The target is a bacterial SnoaL-like domain-containing protein, and the sequence we work with may be a single domain of it.

Here is the target: MSTAATDEAAVRELHRGFIDANKVGDVAFLKAHMVPGDKLIWDNLNKSVYIGLDHICRLWEYLRYVSGGVPAQVEVWDEQVHVVGDLAWVHAMMRFQADFGPVGKVDMPSRETEIWQRIDGEWKMVHFHCSIHEPEGAEGGL

Here is the starting design, a 72-residue minibinder: MSEKEVHLRYFFASMDFAANGDEPIEEFYEAIEELEKKSPEKFKELAEETDSIKDPKEFFEELKKFLREVNK

A model of the two together, with the target as the first chain:
């Protein structure tokens, strides 16, 4: 049986891997570490809700395509990881900056939450939420 | 303020199209940029006419309609 400290380290490593995957649209990471099927609920930066891993894979493939493979800059800070049994959650402040070529450039200060569940001995992300953080004077908000 | 948001709202709509497996829509971004550069008054009109639209797909349909009318 894992300890809370061991589990926290594992989830923190997965969170950092997720951030790295997000920079480059690494669909292999999604397939390896997100829960398959409709259990995955993804509240995207564009304020849309996507249900199911296939939607996110198509989205990341698209974003990687329009960026010409150029990585995004992703800053995270104030990361918190909490574990209770087979559930964990991560919260972080985030700034996502990318050049998506013909569909535009973005600079999005935001907040993100990840919910991870241990399923068959492996941590899988079951929920992602990202909301635009609009401090006074911020650009890119709606 | 609403003029700044046209580009962002276009990008947001394009994400939905991609996630849902719809056709790519990147060709309209160039039309938006050209409109903003060459006809700021028409670009302001676009921003004003779409300002109340909250649904990204509805926004994109109105954007397409506006751009077709401008290019007549």

The site on the target includes a helix running through His55, Arg58, Leu59, Tyr62 and Val66, a stretch from Asn44 to Tyr50, and a largely nonpolar patch around Phe100, Pro102 and Val103. The binder starts out meeting it mainly with its first helix. Everything we say about structure and binding is predicted from models of the two proteins together, and none of it is measured. Each variant swaps one or more binder residues in the best design so far, which we call the baseline.

Suppose someone claims that Lys4His would impair predicted recognition of the target. True? Not true; recognition is expected to stay steady. Position 4, early in the binder's first helix, has no lasting contact with the target as either lysine or histidine, so there seems little to gain or lose. We keep the starting baseline.

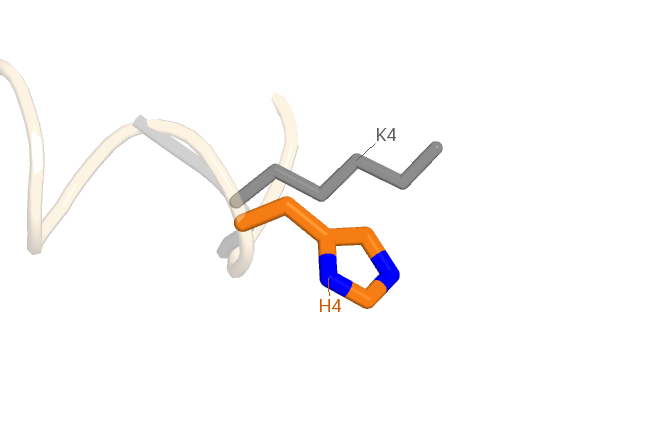
Lys4His has no target residue near enough to draw; in the close-ups, old side chains are gray, new ones orange and target residues blue. Dashes in these pictures mark polar contacts in a single prediction; the description keeps to bonds found in a majority of the models.

What happens to modelled binding if we go with Glu5Asn, Tyr10Gln and Phe11Trp? It gets much weaker. In the baseline, Glu5 lies against the target's Leu142, Tyr10 against Val103, and Phe11 among Leu63, Phe100, Val103 and Val106. The variant cannot be placed reliably. Tryptophan may be too bulky for that greasy cluster, but any of the three swaps could be responsible.

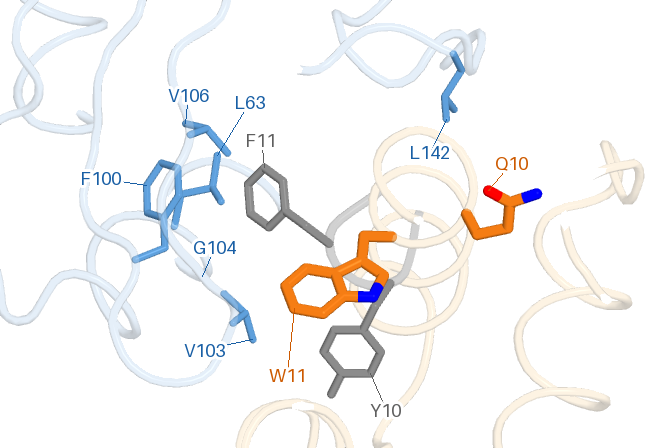
Phe11Trp and Tyr10Gln, with the target's Leu63, Phe100, Val103 and Val106.

How would you rate Leu8Gln: helps, hurts, or neutral? Neutral, by prediction. Leu8, in the first helix, rests on the target's Met108 and Leu142, and the more polar glutamine keeps only Met108. That particular contact with Leu142 appears dispensable. The baseline is unchanged.

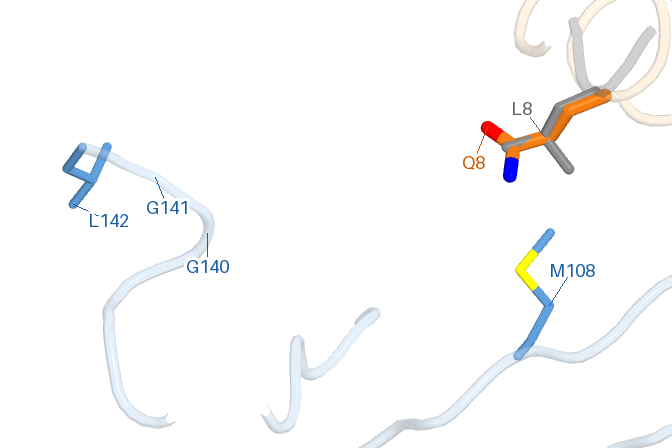
Leu8Gln, with the target's Met108 and Leu142.

Ala18Gln would impair recognition in the model. True? True, and predicted recognition suffers badly. Ala18, late in the first helix, sets its small methyl group against the target's Tyr62. With glutamine there, no dependable complex emerges. A reasonable inference is that the two helices sit too close to accept a longer side chain.

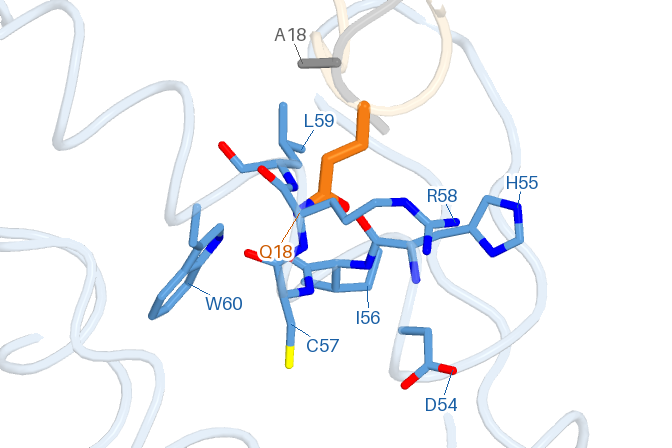
Ala18Gln, with the target's His55, Arg58 and Leu59.

What if we go with Phe12Met, Asp16Ser and Asn20Gln? Predicted binding falls sharply, and the binder's placement becomes uncertain. In the baseline, Phe12 has a backbone hydrogen bond with the target's Asn46 and also touches Met108, Ile132 and Leu142. Asp16 hydrogen-bonds to Asn46, Ser48 and Tyr50, while Asn20 only grazes His55 and Arg58. Serine may be too short to replace the carboxylate, though we cannot separate the swaps.

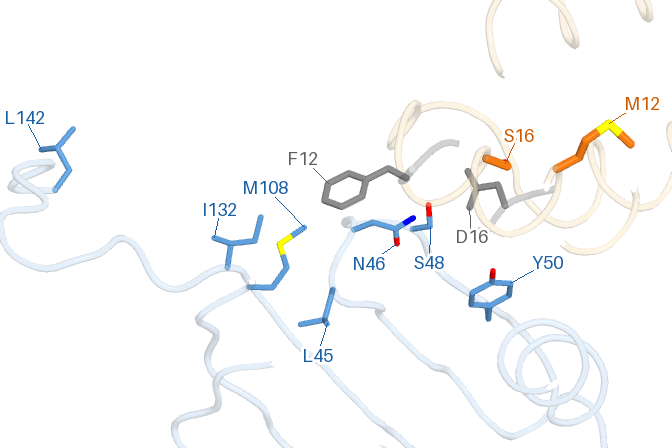
Asp16Ser and Phe12Met, with the target's Asn46, Ser48, Tyr50 and Met108.

Does Ser14Gly help, hurt, or make no difference? It helps predicted binding. Ser14, midway along the first helix, touches and hydrogen-bonds to the target's Tyr62, whereas glycine hardly reaches it. The binder shifts, bringing its His7 onto the target's Val103 and Gly104, and its Phe12 onto Leu45. Glycine usually costs a helix some stability, but removing the side chain may let this one settle better. This variant becomes the baseline.

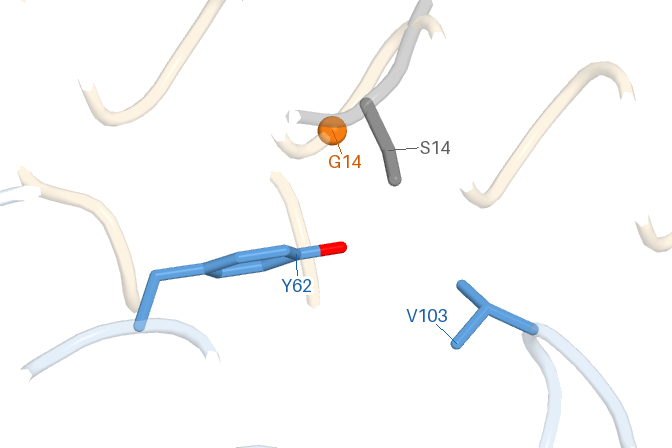
Ser14Gly, with the target's Tyr62 and Val103.

Leu8Phe, Met15Ser and Ala19Leu together would impair predicted recognition. True? True, it is expected to be severely impaired. In the new baseline, Leu8 just brushes the target's Val103 and Val106, Met15 lies against Leu45, Asn46 and Leu59, and Ala19 meets Tyr50 and has a backbone hydrogen bond with His55. The variant has no trustworthy position. Shrinking residue 15 could leave a hollow, and enlarging residue 19 could cause crowding.

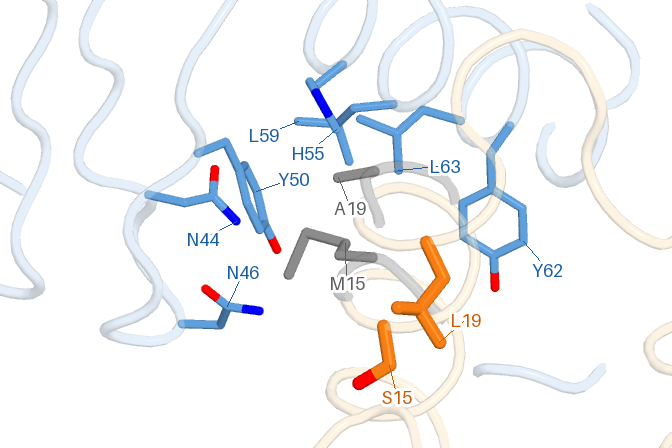
Met15Ser and Ala19Leu, with the target's Asn46, Tyr50, His55 and Leu59.

What happens with Tyr10Trp, Phe12Tyr and Glu26Asp? Predicted binding improves greatly. Tyr10 only skims the target's Tyr62 and Val103, while Trp10 has a backbone hydrogen bond with Tyr62. Tyr12 still touches Asn46, but gives up Phe12's hydrogen bond there and its contact with Leu45. Asp26, in the second helix, rests on Tyr65 as the glutamate does.

Elsewhere, the binder's Phe11 gains packing and a backbone hydrogen bond with Tyr62 while leaving Val106, His7 trades Gly104 for Pro102, and Asp16 loses its bond to Tyr50. Closer engagement of the target's Tyr62 may explain the gain, but no single swap can take the credit. All three enter the baseline.

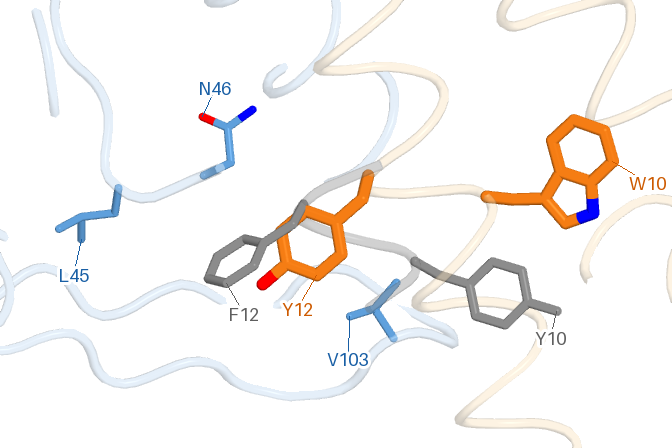
Phe12Tyr and Tyr10Trp, with the target's Leu45, Asn46 and Val103.

Now rate Phe11Val, Phe17Leu and Tyr29Gln: helps, hurts, or neutral? The set hurts predicted binding a great deal, and the binder shifts. Val11 keeps the target's Phe100 and Val103 and picks up Val106, but loses Tyr62, Leu63 and Val66. Leu17 lacks Phe17's backbone hydrogen bond with Arg58. In the second helix, Tyr29 covers Tyr62, Tyr65 and Val66 and hydrogen-bonds to the Tyr65 backbone, whereas Gln29 touches only Val103. Together, the smaller side chains seem to loosen the hold on the target's helix.

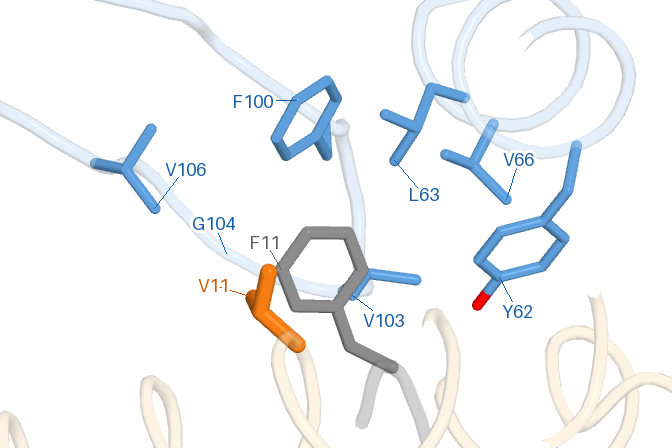
Phe11Val, with the target's Tyr62, Leu63, Val66, Phe100 and Val103.

Ile25Tyr would impair modelled recognition. True or not? True, and by a wide margin. Ile25, in the second helix, sits against the target's Arg58 and Tyr62. Tyrosine touches Glu61, Tyr62 and Tyr65 instead, and the binder moves, pulling its Phe11 off Tyr62 and its His7 off Pro102. The larger ring probably finds room at the expense of the fit elsewhere.

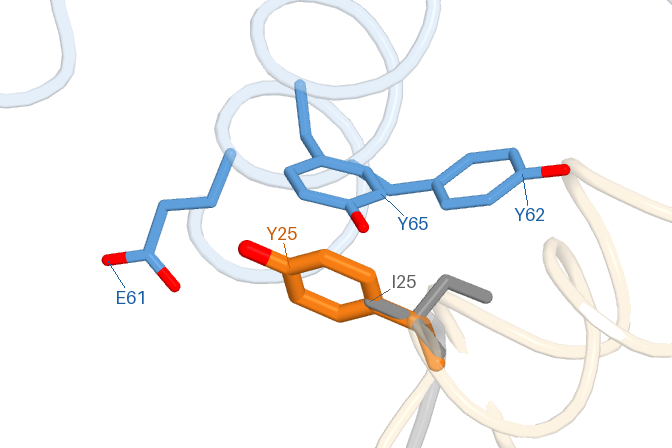
Ile25Tyr, with the target's Glu61, Tyr62 and Tyr65.

What do we expect from Asp16Leu, Ala18Tyr and Pro24Arg? Much weaker predicted binding, with no credible arrangement of the complex. Leucine cannot reproduce Asp16's side-chain hydrogen bonding to the target's Ser48. Tyrosine adds bulk where Ala18 now nestles against Arg58 and Leu59, and arginine puts a positive charge in the loop where Pro24 grazes Arg58. Each is a plausible culprit.

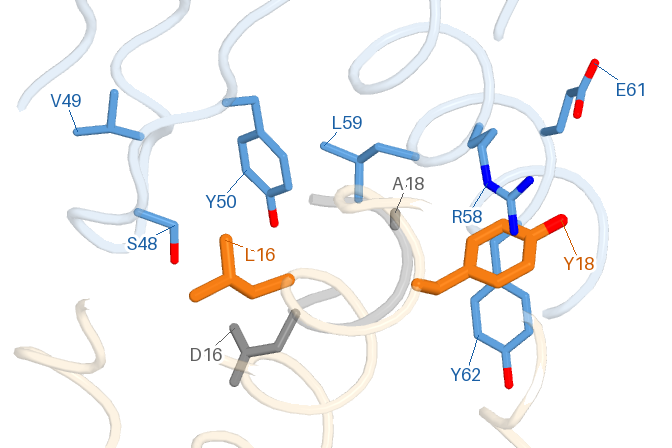
Ala18Tyr and Asp16Leu, with the target's Ser48, Tyr50, Arg58 and Leu59.

Is Ala18Glu helpful, harmful, or neutral? Very harmful, according to the prediction. Ala18 touches the target's Arg58 and Leu59 and has a backbone hydrogen bond with Arg58. You might picture glutamate pairing with that arginine, yet the model cannot settle on a complex. As with glutamine, lack of room is the likely reason.

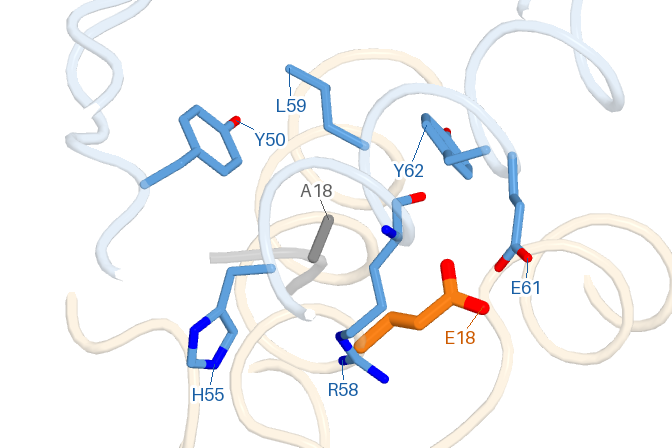
Ala18Glu, with the target's Arg58, Leu59 and Tyr62.

Phe43Tyr would impair predicted recognition. Is that true? It is, and the expected loss is large. Phe43, in the third helix, has no consistent target contact, and tyrosine comes only faintly against the target's Pro102 and Val103. Still, the binder shifts and its Phe11 leaves Tyr62. The contacts at position 43 do not explain this; perhaps the hydroxyl disturbs the binder's own packing.

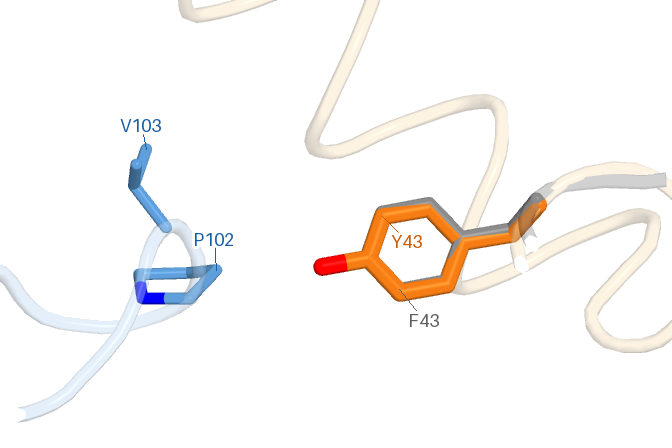
Phe43Tyr, with the target's Pro102 and Val103.

What happens to binding with Ala18Trp? It is predicted to get far weaker. Tryptophan keeps alanine's contacts with the target's Arg58, adds a hydrogen bond to that residue's backbone, and trades Leu59 for Tyr62. But the binder's His7 loses Pro102 and Val103, and its Met15 loses a backbone hydrogen bond with Tyr50. The big ring apparently fits only by unsettling the rest of the helix.

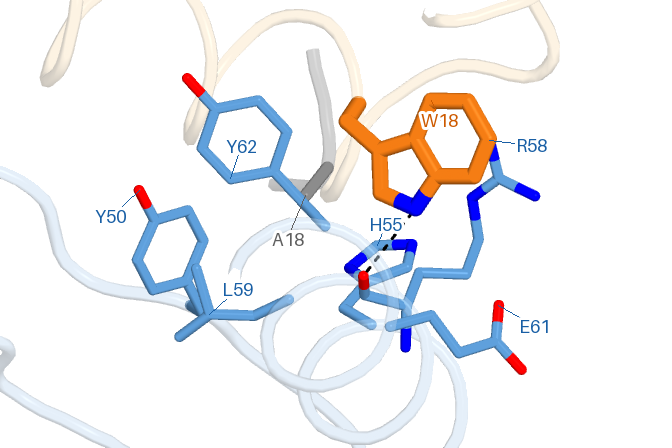
Ala18Trp, with the target's Arg58, Leu59 and Tyr62.

How does Glu23Phe rate: helps, hurts, or neutral? It hurts modelled binding heavily. Glu23, in the loop after the first helix, has a backbone hydrogen bond with the target's Arg58, while phenylalanine makes no lasting contact. The binder shifts, and its Phe11 loses Val66 and the hydrogen bond with Tyr62. An acidic residue may suit this loop better than a greasy ring, given the arginine nearby.

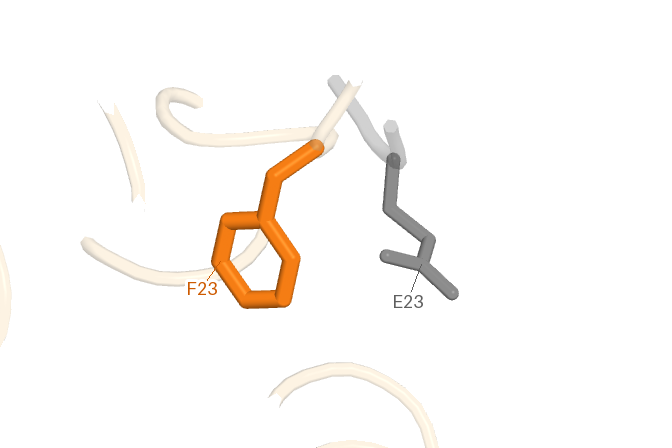
Glu23Phe, with no target residue near enough to draw.

Ala19Leu on its own would impair predicted recognition. True? True, and substantially. Both alanine and leucine touch the target's Tyr50 from the end of the first helix, but with leucine the neighbours lose their partners: binder Met15 leaves Leu63, Asp16 loses its bond to Ser48, and Ala18 leaves Leu59. Leucine seems to act as a wedge, which may also contribute to the earlier result with Leu8Phe and Met15Ser.

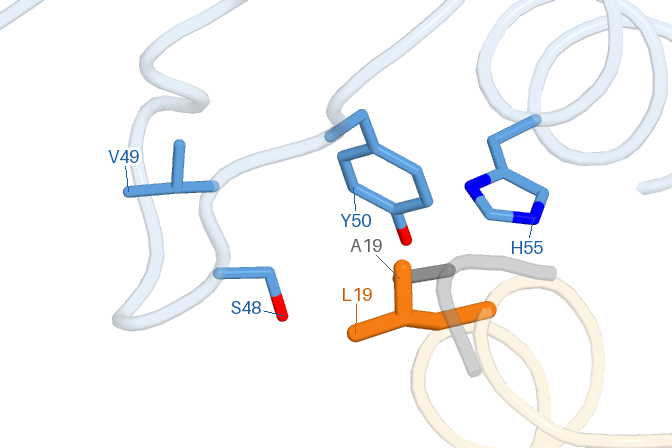
Ala19Leu, with the target's Ser48, Tyr50 and His55.

And if we go with Phe11Leu, Phe17Lys and Tyr29Ala? Predicted binding drops steeply, leaving the binder's position unresolved. Leucine offers less surface than Phe11 to the cluster around the target's Tyr62 and Phe100. Lysine brings a positive charge near Arg58, Phe17's backbone partner, and alanine lacks the ring that Tyr29 lays over Tyr62, Tyr65 and Val66. These aromatics appear valuable as a group, though their separate shares are unknown.

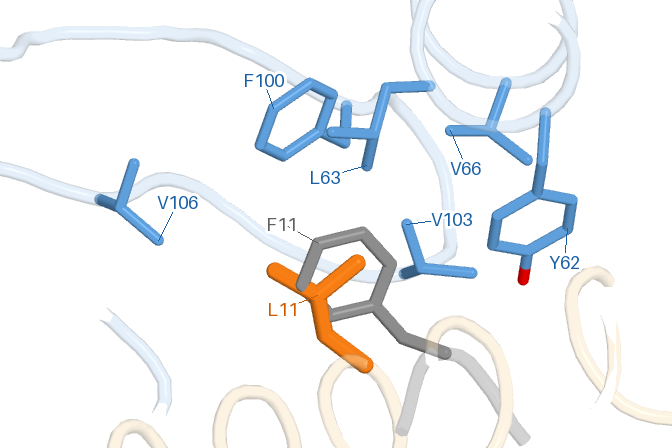
Phe11Leu, with the target's Tyr62, Leu63, Val66 and Phe100.

Do Met15Leu, Asp16Asn and Glu23Asp help, hurt, or leave things level? They hurt predicted binding severely, and no reliable complex results. In the baseline, flexible Met15 reaches the target's Asn46, Leu59, Tyr62 and Leu63, Asp16 bonds to Ser48, and Glu23 to Arg58. The swaps look conservative, but leucine branches, asparagine drops a charge and aspartate is shorter. We cannot tell which difference matters.

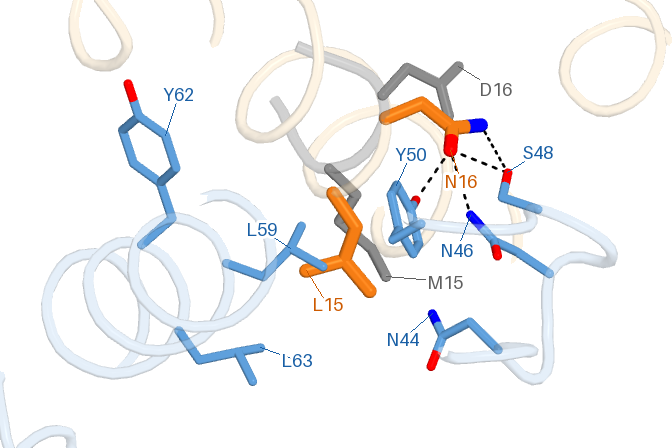
Met15Leu and Asp16Asn, with the target's Asn46, Ser48, Leu59, Tyr62 and Leu63.

Lys4Tyr, His7Leu and Pro24Trp would impair modelled recognition. True? True, and the predicted damage is large. Where Lys4 only skims the target's Pro102 and Val103, tyrosine lies against Val103 and hydrogen-bonds to its backbone. But Leu7 keeps only Pro102, losing histidine's contact with Val103, and Trp24 loses proline's light touch on Arg58. The binder's Glu23, Ile25 and Tyr29 also give up contacts with Arg58, Tyr62 and Tyr65 respectively. Replacing the rigid proline may disturb the loop and second helix, though that swap is not isolated.

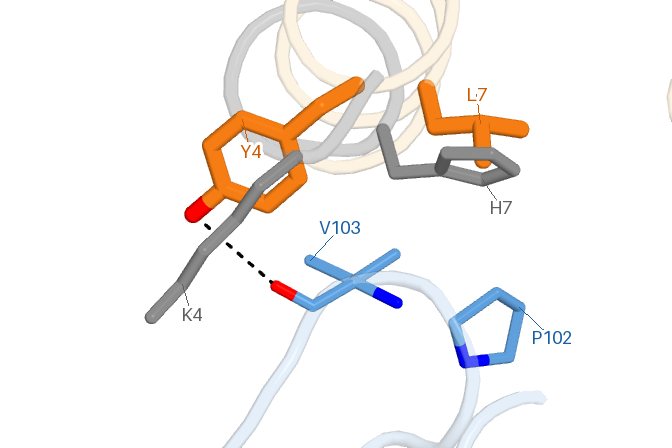
His7Leu and Lys4Tyr, with the target's Pro102 and Val103.

The best design overall therefore carries Tyr10Trp, Phe12Tyr, Ser14Gly and Glu26Asp. Its predicted binding is far better than the starting design's, and its interface is modelled with confidence.

Here is its sequence: MSEKEVHLRWFYAGMDFAANGDEPIDEFYEAIEELEKKSPEKFKELAEETDSIKDPKEFFEELKKFLREVNK

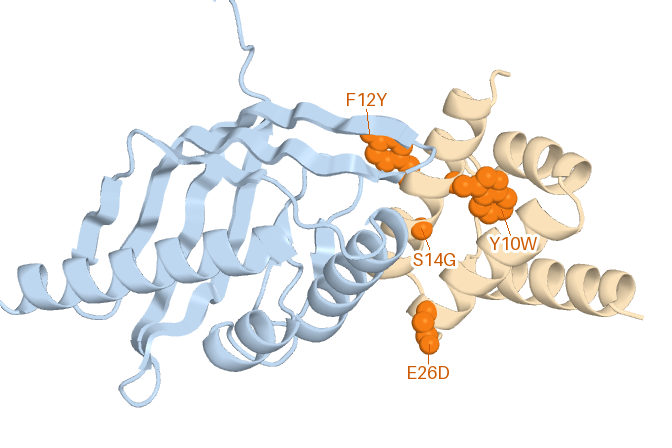
The final complex, with the target in pale blue, the binder in pale orange and the side chains that differ from the start as orange spheres.

So what does this target want? The predictions favor a binder that closely wraps the target's helix from Arg58 to Val66, especially Tyr62. In the best model, aromatic Phe11 bridges that helix and the Phe100 patch, flexible Met15 reaches Leu59 and Leu63, and compact, nonpolar Ile25 and aromatic Tyr29 cover it from the binder's second helix. His7 meets the target's Pro102 and Val103, Asp16 supplies a polar partner for Ser48, and backbone hydrogen bonds around the acidic Glu23 loop hold Arg58. Trp10, Tyr12 and Asp26 are favored as a set, and the evidence for residues 7, 11, 15, 16 and 29 also comes from combined swaps.

The clearest single-swap preferences are for small residues: glycine at binder position 14 and alanine at 18 and 19. The predictions argue against extra bulk at 18, 19 and 25, a greasy ring at 23, and a hydroxyl on Phe43. A larger side chain may make new contacts of its own here and still leave the whole binder fitting worse.